# Designing a minibinder for a bacterial response regulator

How do you grip a surface where greasy side chains lie beside charged ones, and where glycines offer little but backbone? Covering hydrocarbon is generally favorable, but every polar group pulled away from water needs a new partner. That is the problem posed by our site, on a response regulator from Candidatus Rokubacteria bacterium.

Here is the target: MLTLPGDAAQISLQATLVDQRDTVPRLQRRILVVDDEPDVVTILTRYFSDAGFLVDAASHGGDALIAVSQYRPDVVLLDVLMEGLSGVQVLERIRALDPAIRVIMISGSGDSTLRPRAMAMGAFAYVPKPLSLSDLHRQVSAALAQPGASPPA

And here is our starting minibinder, 90 residues long: MSSLELIIDIIELYIESAKKLKEKISDNKKLSEEIERLIKRMEEKFKKIEEMYEKGEIKEPNEETKELYDEARQLAKLVFNYFKKKQKSQ

Predicted structure:
Amino acid sequence: MLTLPGDAAQISLQATLVDQRDTVPRLQRRILVVDDEPDVVTILTRYFSDAGFLVDAASHGGDALIAVSQYRPDVVLLDVLMEGLSGVQVLERIRALDPAIRVIMISGSGDSTLRPRAMAMGAFAYVPKPLSLSDLHRQVSAALAQPGASPPA
Amino acid sequence: MSSLELIIDIIELYIESAKKLKEKISDNKKLSEEIERLIKRMEEKFKKIEEMYEKGEIKEPNEETKELYDEARQLAKLVFNYFKKKQKSQ
């Protein structure tokens, strides 16, 4: 078994979109969860899959960018503090790749400068850790209600 | 953007991230110098891959690009974790 749905570790440097993704109707909304904490990825993947979303994950910034390019999610849930590449760096590149993709930042950082910076770079929302799943779900729903436009500052 | 072009861009991002964070290492000159040597070796490998790509000699990721991607990511991760540990020492 070479790959499993929702396992971003299977989206390697040689990854292409799986054929199932290419044949699935675009009626089901797609979420990419990007977080280097496995427990967070597991919780969010289960929650949003149960809510009817197609969910994939990445555990670091480089694989997240590959996954965005291949998977083309509608919403990215993006951890601000990741090893190697910061979430703000990843946000900037996602916006450059496709500004229609909505990015919701997730932060456990107390650094008050990160929220304004992320919002100025086009993040749709900035949600603190520890996560309120109901609050995050509300933000995902709001992000999907706005077609293609950058979120307001 | 091709798969190879994206991976080349990501390698550059990791190297630059490591360089920026390395410049903030003020309390361990030996570590800073060791990281600088690793960065320089990676930049040499990166330039070679970039040249091969520009010449059309590679069109898909090969073992050299995959190895450099992993090396650059691990170095950026190592430097980031150094600072994460210092922040938690409060």

Nothing here is measured in a lab; every structure is predicted, and every outcome is judged from the computed interface.

The binder presents helices 1 and 3 to the target. Across from them are the target's helical residues Gly62, Asp63, Leu65, Ile66 and Arg93, and its loop from Met82 to Leu85. We build each mutant on the running best, initially the starting design, and compare the two.

## L6V and F80W

This mutant is predicted to bind about as tightly as the start, which remains the running best. In helix 1, Leu6 rests against target Ile66, while the shorter valine meets target Ser69 and binder Ile7 takes over the Ile66 contact. In helix 3, tryptophan covers target Met82 and Glu83 just as phenylalanine does. The packing seems rearranged with little net gain.

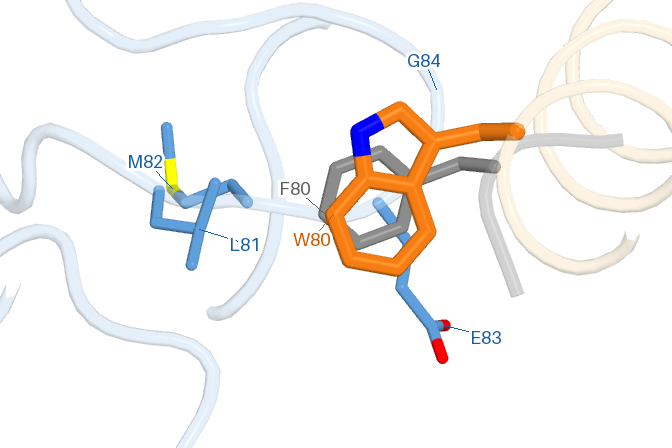
F80W beside target Met82, Glu83 and Gly84, with the old side chain gray, the new one orange and target residues blue. In every panel, a dashed line is a polar contact in that particular model; the discussion ignores those that don't recur across predictions.

## I10V and A76D

Here predicted binding is far weaker, and we keep neither substitution. In the running best, Ile10 of helix 1 nestles among target Gly62, Leu65 and Ile66, and Ala76 of helix 3 lies against target Gly84. The mutant cannot be placed reliably on the target. Trimming a hydrophobic side chain could be costly, as could pushing a carboxylate toward backbone, but we cannot separate the two.

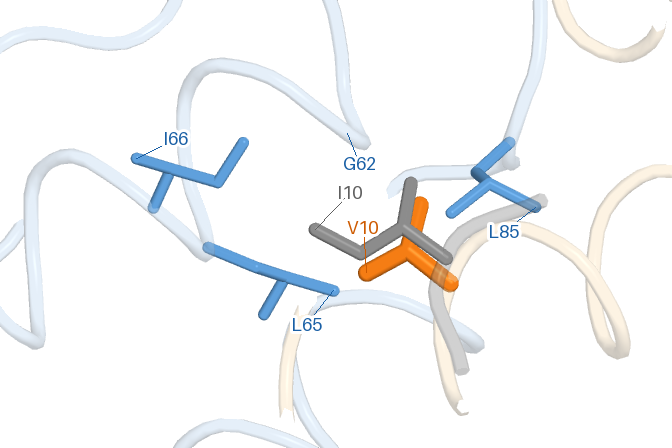
I10V with target Gly62, Leu65, Ile66 and Leu85.

## I7Y, K77V and N81R

This mutant is predicted to bind more tightly and becomes the running best. In helix 1, Ile7 only grazes target Ile66, whereas tyrosine settles against it. In helix 3, valine gives up Lys77's salt bridge to target Glu83 but stays in contact, and arginine supplies a bridge that Asn81 cannot. So the positive charge moves one helical turn along. Either that move or the added packing could explain the gain.

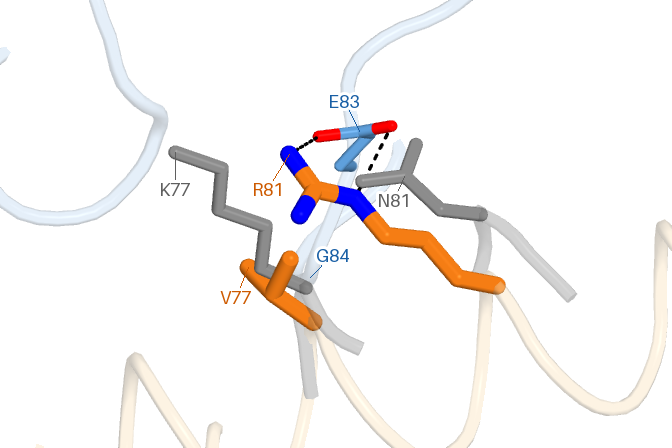
K77V and N81R with target Glu83 and Gly84.

## D9E and R81H

The pair is predicted to bind more weakly, so we set it aside. In helix 1, glutamate preserves Asp9's salt bridge to target Arg93. At binder position 81, the salt bridge to target Glu83 becomes a hydrogen bond. Histidine is mostly uncharged at neutral pH, which makes it the likelier cause.

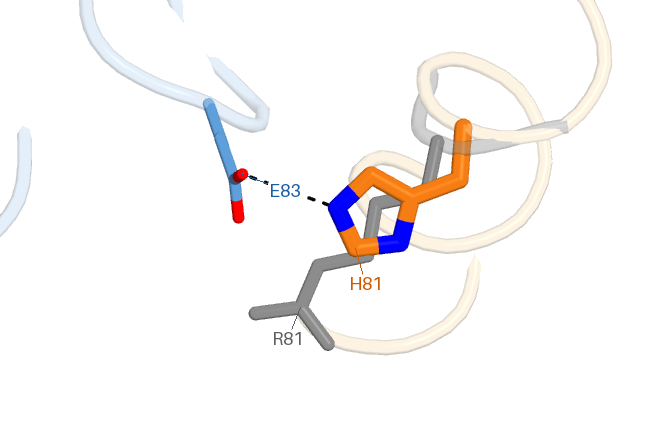
R81H with target Glu83.

## Y14M and R81I

This mutant is predicted to bind far more weakly and is dropped. Tyr14, in helix 1, hydrogen-bonds to the backbone of target Gly62 and touches Gly62, Gly84 and Leu85; methionine keeps only Leu85. Ile81 still meets target Glu83 but cannot pair with its charge. Binder Leu6, Ile10 and Ser17 lose contacts too, suggesting that the disturbance spreads along helix 1.

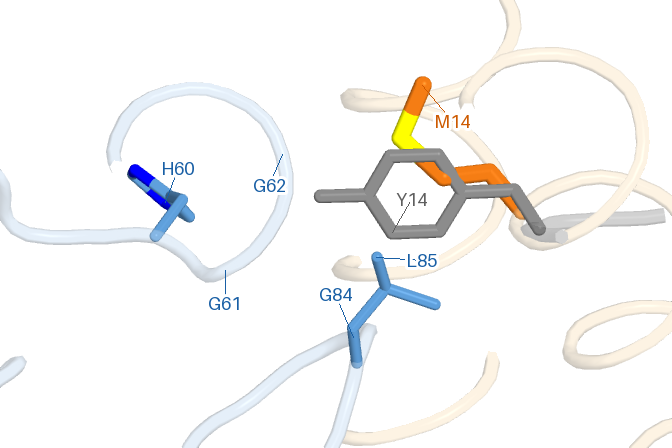
Y14M with target His60, Gly62, Gly84 and Leu85.

## L6D and D9Q

Predicted binding weakens, and the running best stands. Binder position 6 trades its hydrophobic contact with target Ile66 for a hydrogen bond to target Ser69. Gln9 still reaches target Arg93, but with a hydrogen bond in place of a salt bridge. Water competes for such bonds, so they may not repay what is lost.

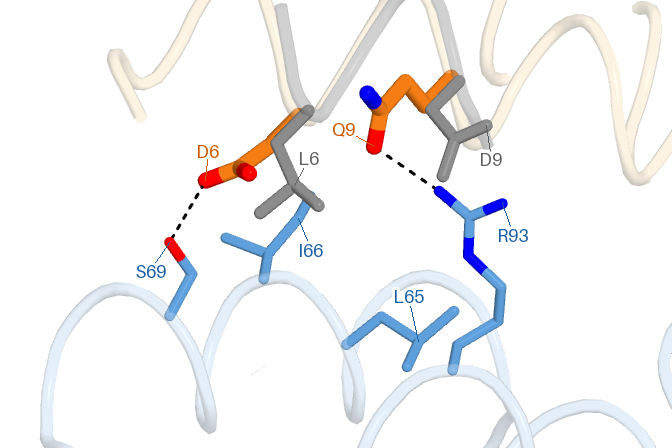
L6D and D9Q with target Leu65, Ile66, Ser69 and Arg93.

## L13K, Y69E and F80W

The combination is predicted to bind far more weakly, and we leave it behind. No dependable bound arrangement emerges, so we reason from the old contacts. Leu13, in helix 1, leans on target Leu85 and Arg93. Tyr69, in helix 3, covers target Gly62 and Ile66 and hydrogen-bonds to Asp63. Lysine would bring positive charge toward that arginine, and glutamate negative charge toward that aspartate. Both are plausible liabilities.

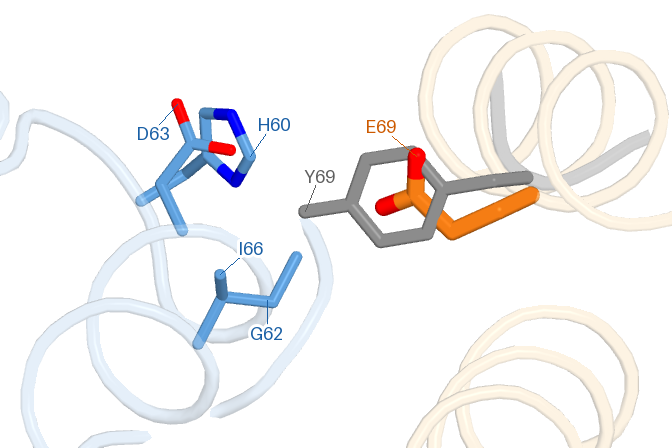
Y69E with target His60, Gly62, Asp63 and Ile66.

## E50Y and N62D

Predicted binding is essentially unchanged, and so we stay with the running best. Binder position 50 is in helix 2 and position 62 is in a loop. Neither holds a lasting contact with the target before or after, which probably explains the indifference.

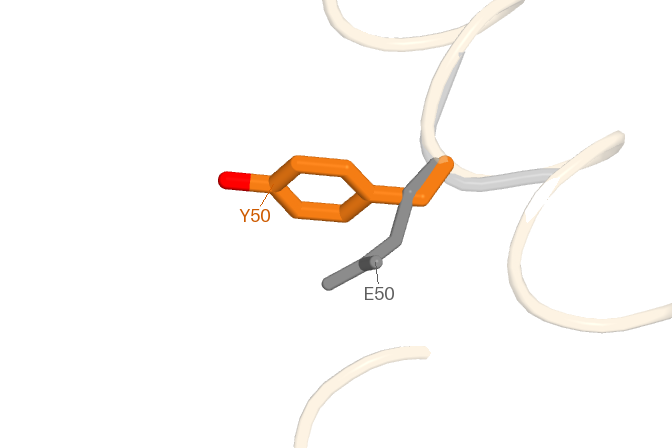
E50Y, with no target residue near enough to be drawn.

## L13N and Y69F

This mutant is predicted to bind far more weakly and goes no further. Its placement on the target is uncertain. Asparagine puts a polar amide where Leu13 meets target Leu85 and Arg93. Phenylalanine keeps Tyr69's ring but lacks the hydroxyl for bonding to target Asp63. Notice that no charge is added this time, so losing the original interactions may be enough, though we cannot say which matters more.

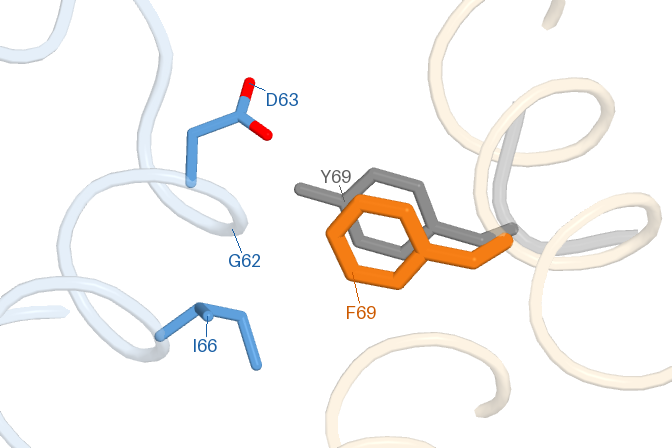
Y69F with target Gly62, Asp63 and Ile66.

## F80W and Y82A

The mutant is predicted to bind more tightly, and both substitutions carry forward. In the running best, Phe80 touches only target Glu83. Tryptophan also lies against target Met82 and hydrogen-bonds to its backbone, something an indole NH can do and a phenyl ring cannot. Binder position 82, in helix 3, makes no stable target contact either way. It is tempting to credit tryptophan, but it brings no net gain alongside L6V, and Y82A could act indirectly.

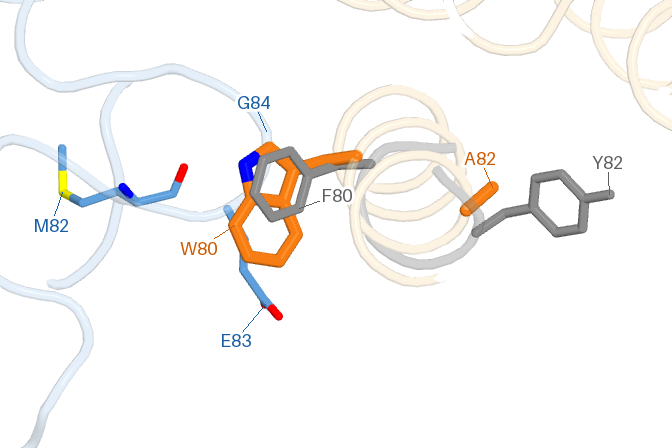
Binder substitutions F80W and Y82A with target Met82, Glu83 and Gly84.

## R73N and W80L

Now the prediction is for far weaker binding, and we discard the pair. In helix 3, asparagine maintains Arg73's contact with target His60. Leu80 still touches target Glu83 but loses both the packing and the backbone bond at target Met82. The visible loss points to the indole, although R73N may contribute.

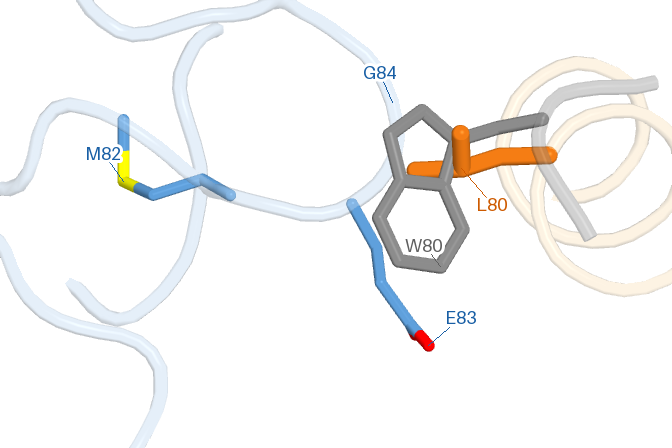
W80L with target Met82, Glu83 and Gly84.

## M1W, Y7E and A76L

This mutant is predicted to bind more weakly and is not kept. At the binder's tip, tryptophan loses Met1's glancing contact with target Leu97, and Glu7 scarcely reaches target Ile66. Leu76 adds target Leu85 to alanine's Gly84 contact. Meanwhile binder Ser17 switches its hydrogen bond from target Gly84 to Gln89, binder Trp80 gains target Gly84, and binder Tyr14 stops resting on target Gly62. Extra bulk may be shifting the fit, or losing Tyr7 may be the cost.

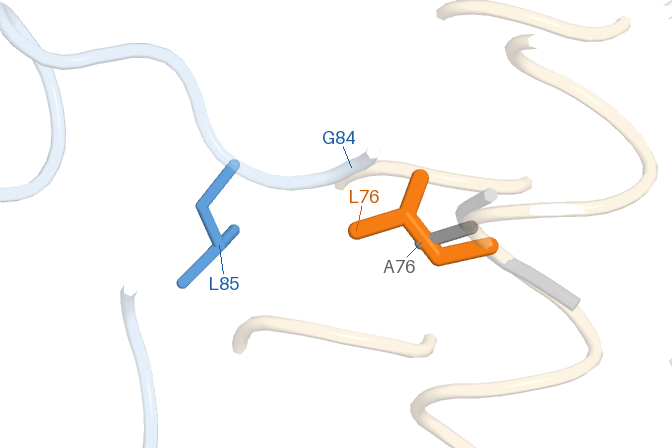
A76L with target Gly84 and Leu85.

## Y69N and W80N

With two asparagines, the binder is predicted to bind far more weakly, so both rings stay. Tyr69 touches target His60, Gly62 and Ile66 and hydrogen-bonds to Gly62 and Asp63; Asn69 sustains none of this. Asn80 holds target Glu83 but releases Met82. A new salt bridge from binder Lys84 to target Glu83 does not compensate. These small amides probably lack the necessary reach and surface.

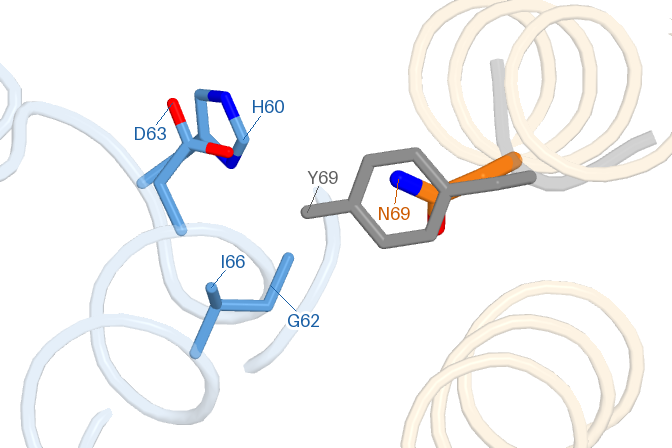
Y69N with target His60, Gly62, Asp63 and Ile66.

## M1S and I10T

We get weaker predicted binding, and the running best holds. Ser1 gives up only a faint brush with target Leu97. Thr10 keeps target Gly62 but loses Leu65 and Ile66. Threonine is branched like isoleucine, yet smaller and polar, so poorer coverage of this hydrophobic patch is the likely explanation.

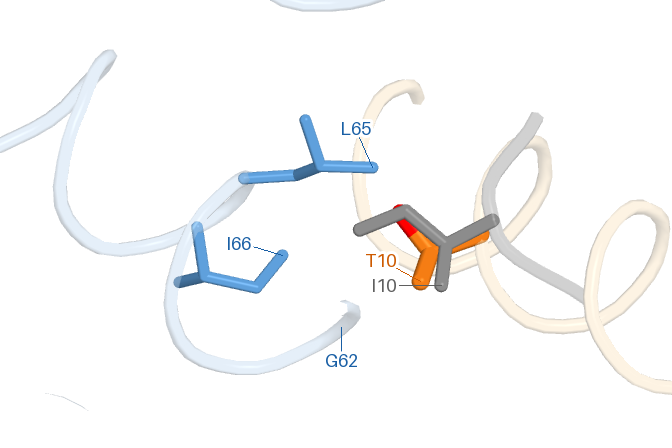
I10T with target Gly62, Leu65 and Ile66.

## S3L and S17T

This helix 1 mutant is predicted to bind more tightly and takes over as the running best. Ser3 has no regular partner, while leucine just skims target Ile66 and Gln70. Thr17 exchanges serine's backbone bond at target Gly84 for a hydrogen bond to Gln89 and contact with Leu85. Binder Trp80 also gains target Gly84. Threonine's methyl and hydroxyl seem suited to this mixed surface, though Leu3 may share the credit.

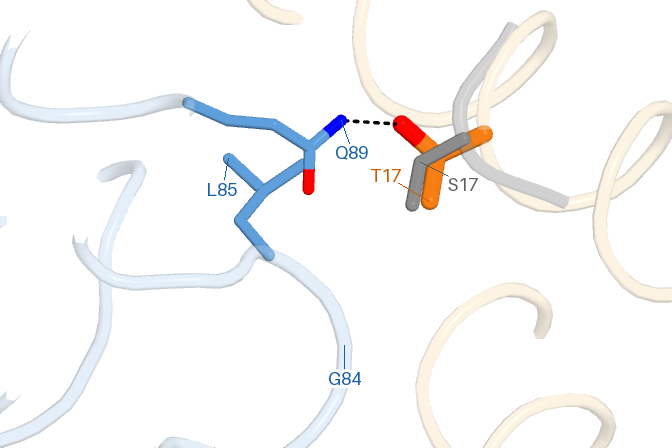
S17T with target Gly84, Leu85 and Gln89.

## L21Y and K86Y

Predicted binding stays about level, and neither tyrosine is adopted. Position 21, in helix 1, only grazes target Gly84 with either side chain, and position 86, in helix 3, never properly engages the target. Binder Trp80 loses packing against target Met82, and Arg81 against target Glu83, without evident cost.

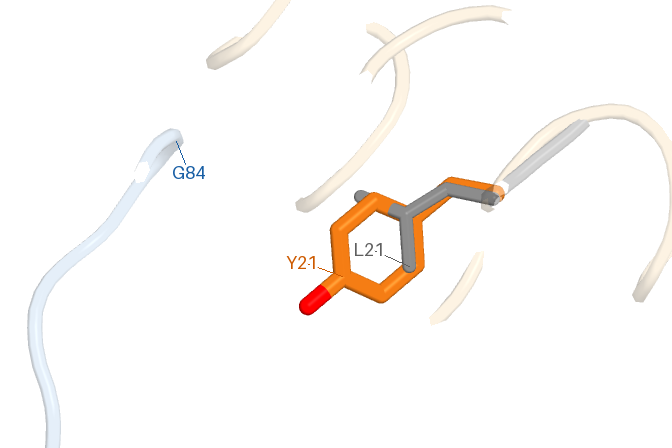
L21Y with target Gly84.

## L4I, I8L and A76G

This mutant is predicted to bind much like the running best, which we retain. Positions 4 and 8 of helix 1 have no consistent target partner before or after. Gly76 nearly loses target Gly84, and binder Trp80 leaves it, but binder Tyr14 picks it up and Arg73 gains a hydrogen bond to target His60. These shifts may cancel, and alanine's methyl appears dispensable.

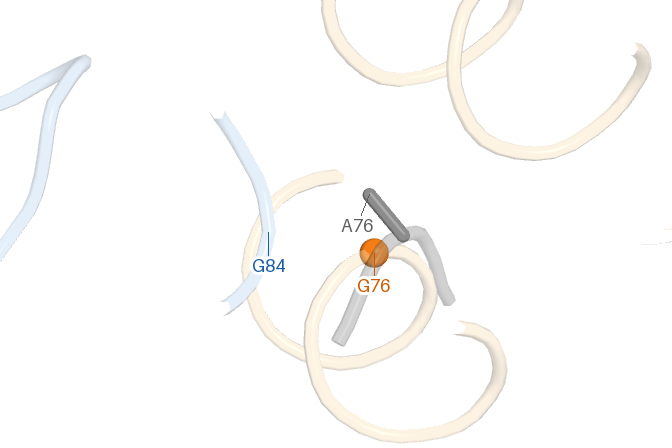
A76G with target Gly84.

## What this target wants from a binder

Our overall best carries S3L, I7Y, S17T, K77V, F80W, N81R and Y82A. It is predicted to bind far more tightly than the start, with a confidently modelled interface.

Here is its sequence: MSLLELYIDIIELYIETAKKLKEKISDNKKLSEEIERLIKRMEEKFKKIEEMYEKGEIKEPNEETKELYDEARQLAVLVWRAFKKKQKSQ

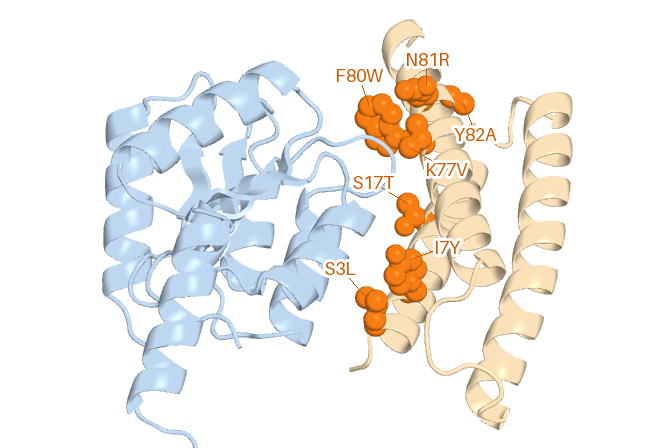
The final complex, with the target pale blue, the binder pale orange and side chains that differ from the start as orange spheres.

Because the substitutions come in groups, preferences at single positions remain inferences. On binder helix 1, the predictions favor hydrophobic cover: Leu6, Tyr7 and Ile10 around target Ile66, and Leu13 against target Leu85. Tyr14 and Thr17 combine packing with hydrogen bonds, and Asp9 pairs with target Arg93.

On binder helix 3, they favor a tyrosine at 69 to reach target Gly62 and Asp63, a small residue at 76 opposite target Gly84, a broad aromatic at 80 over the target loop, and an arginine at 81 for target Glu83.

They disfavor mutants that put polar or charged groups at binder positions 6, 10 and 13, replace the rings at 14, 69 and 80, crowd position 76, or remove the charge at 81.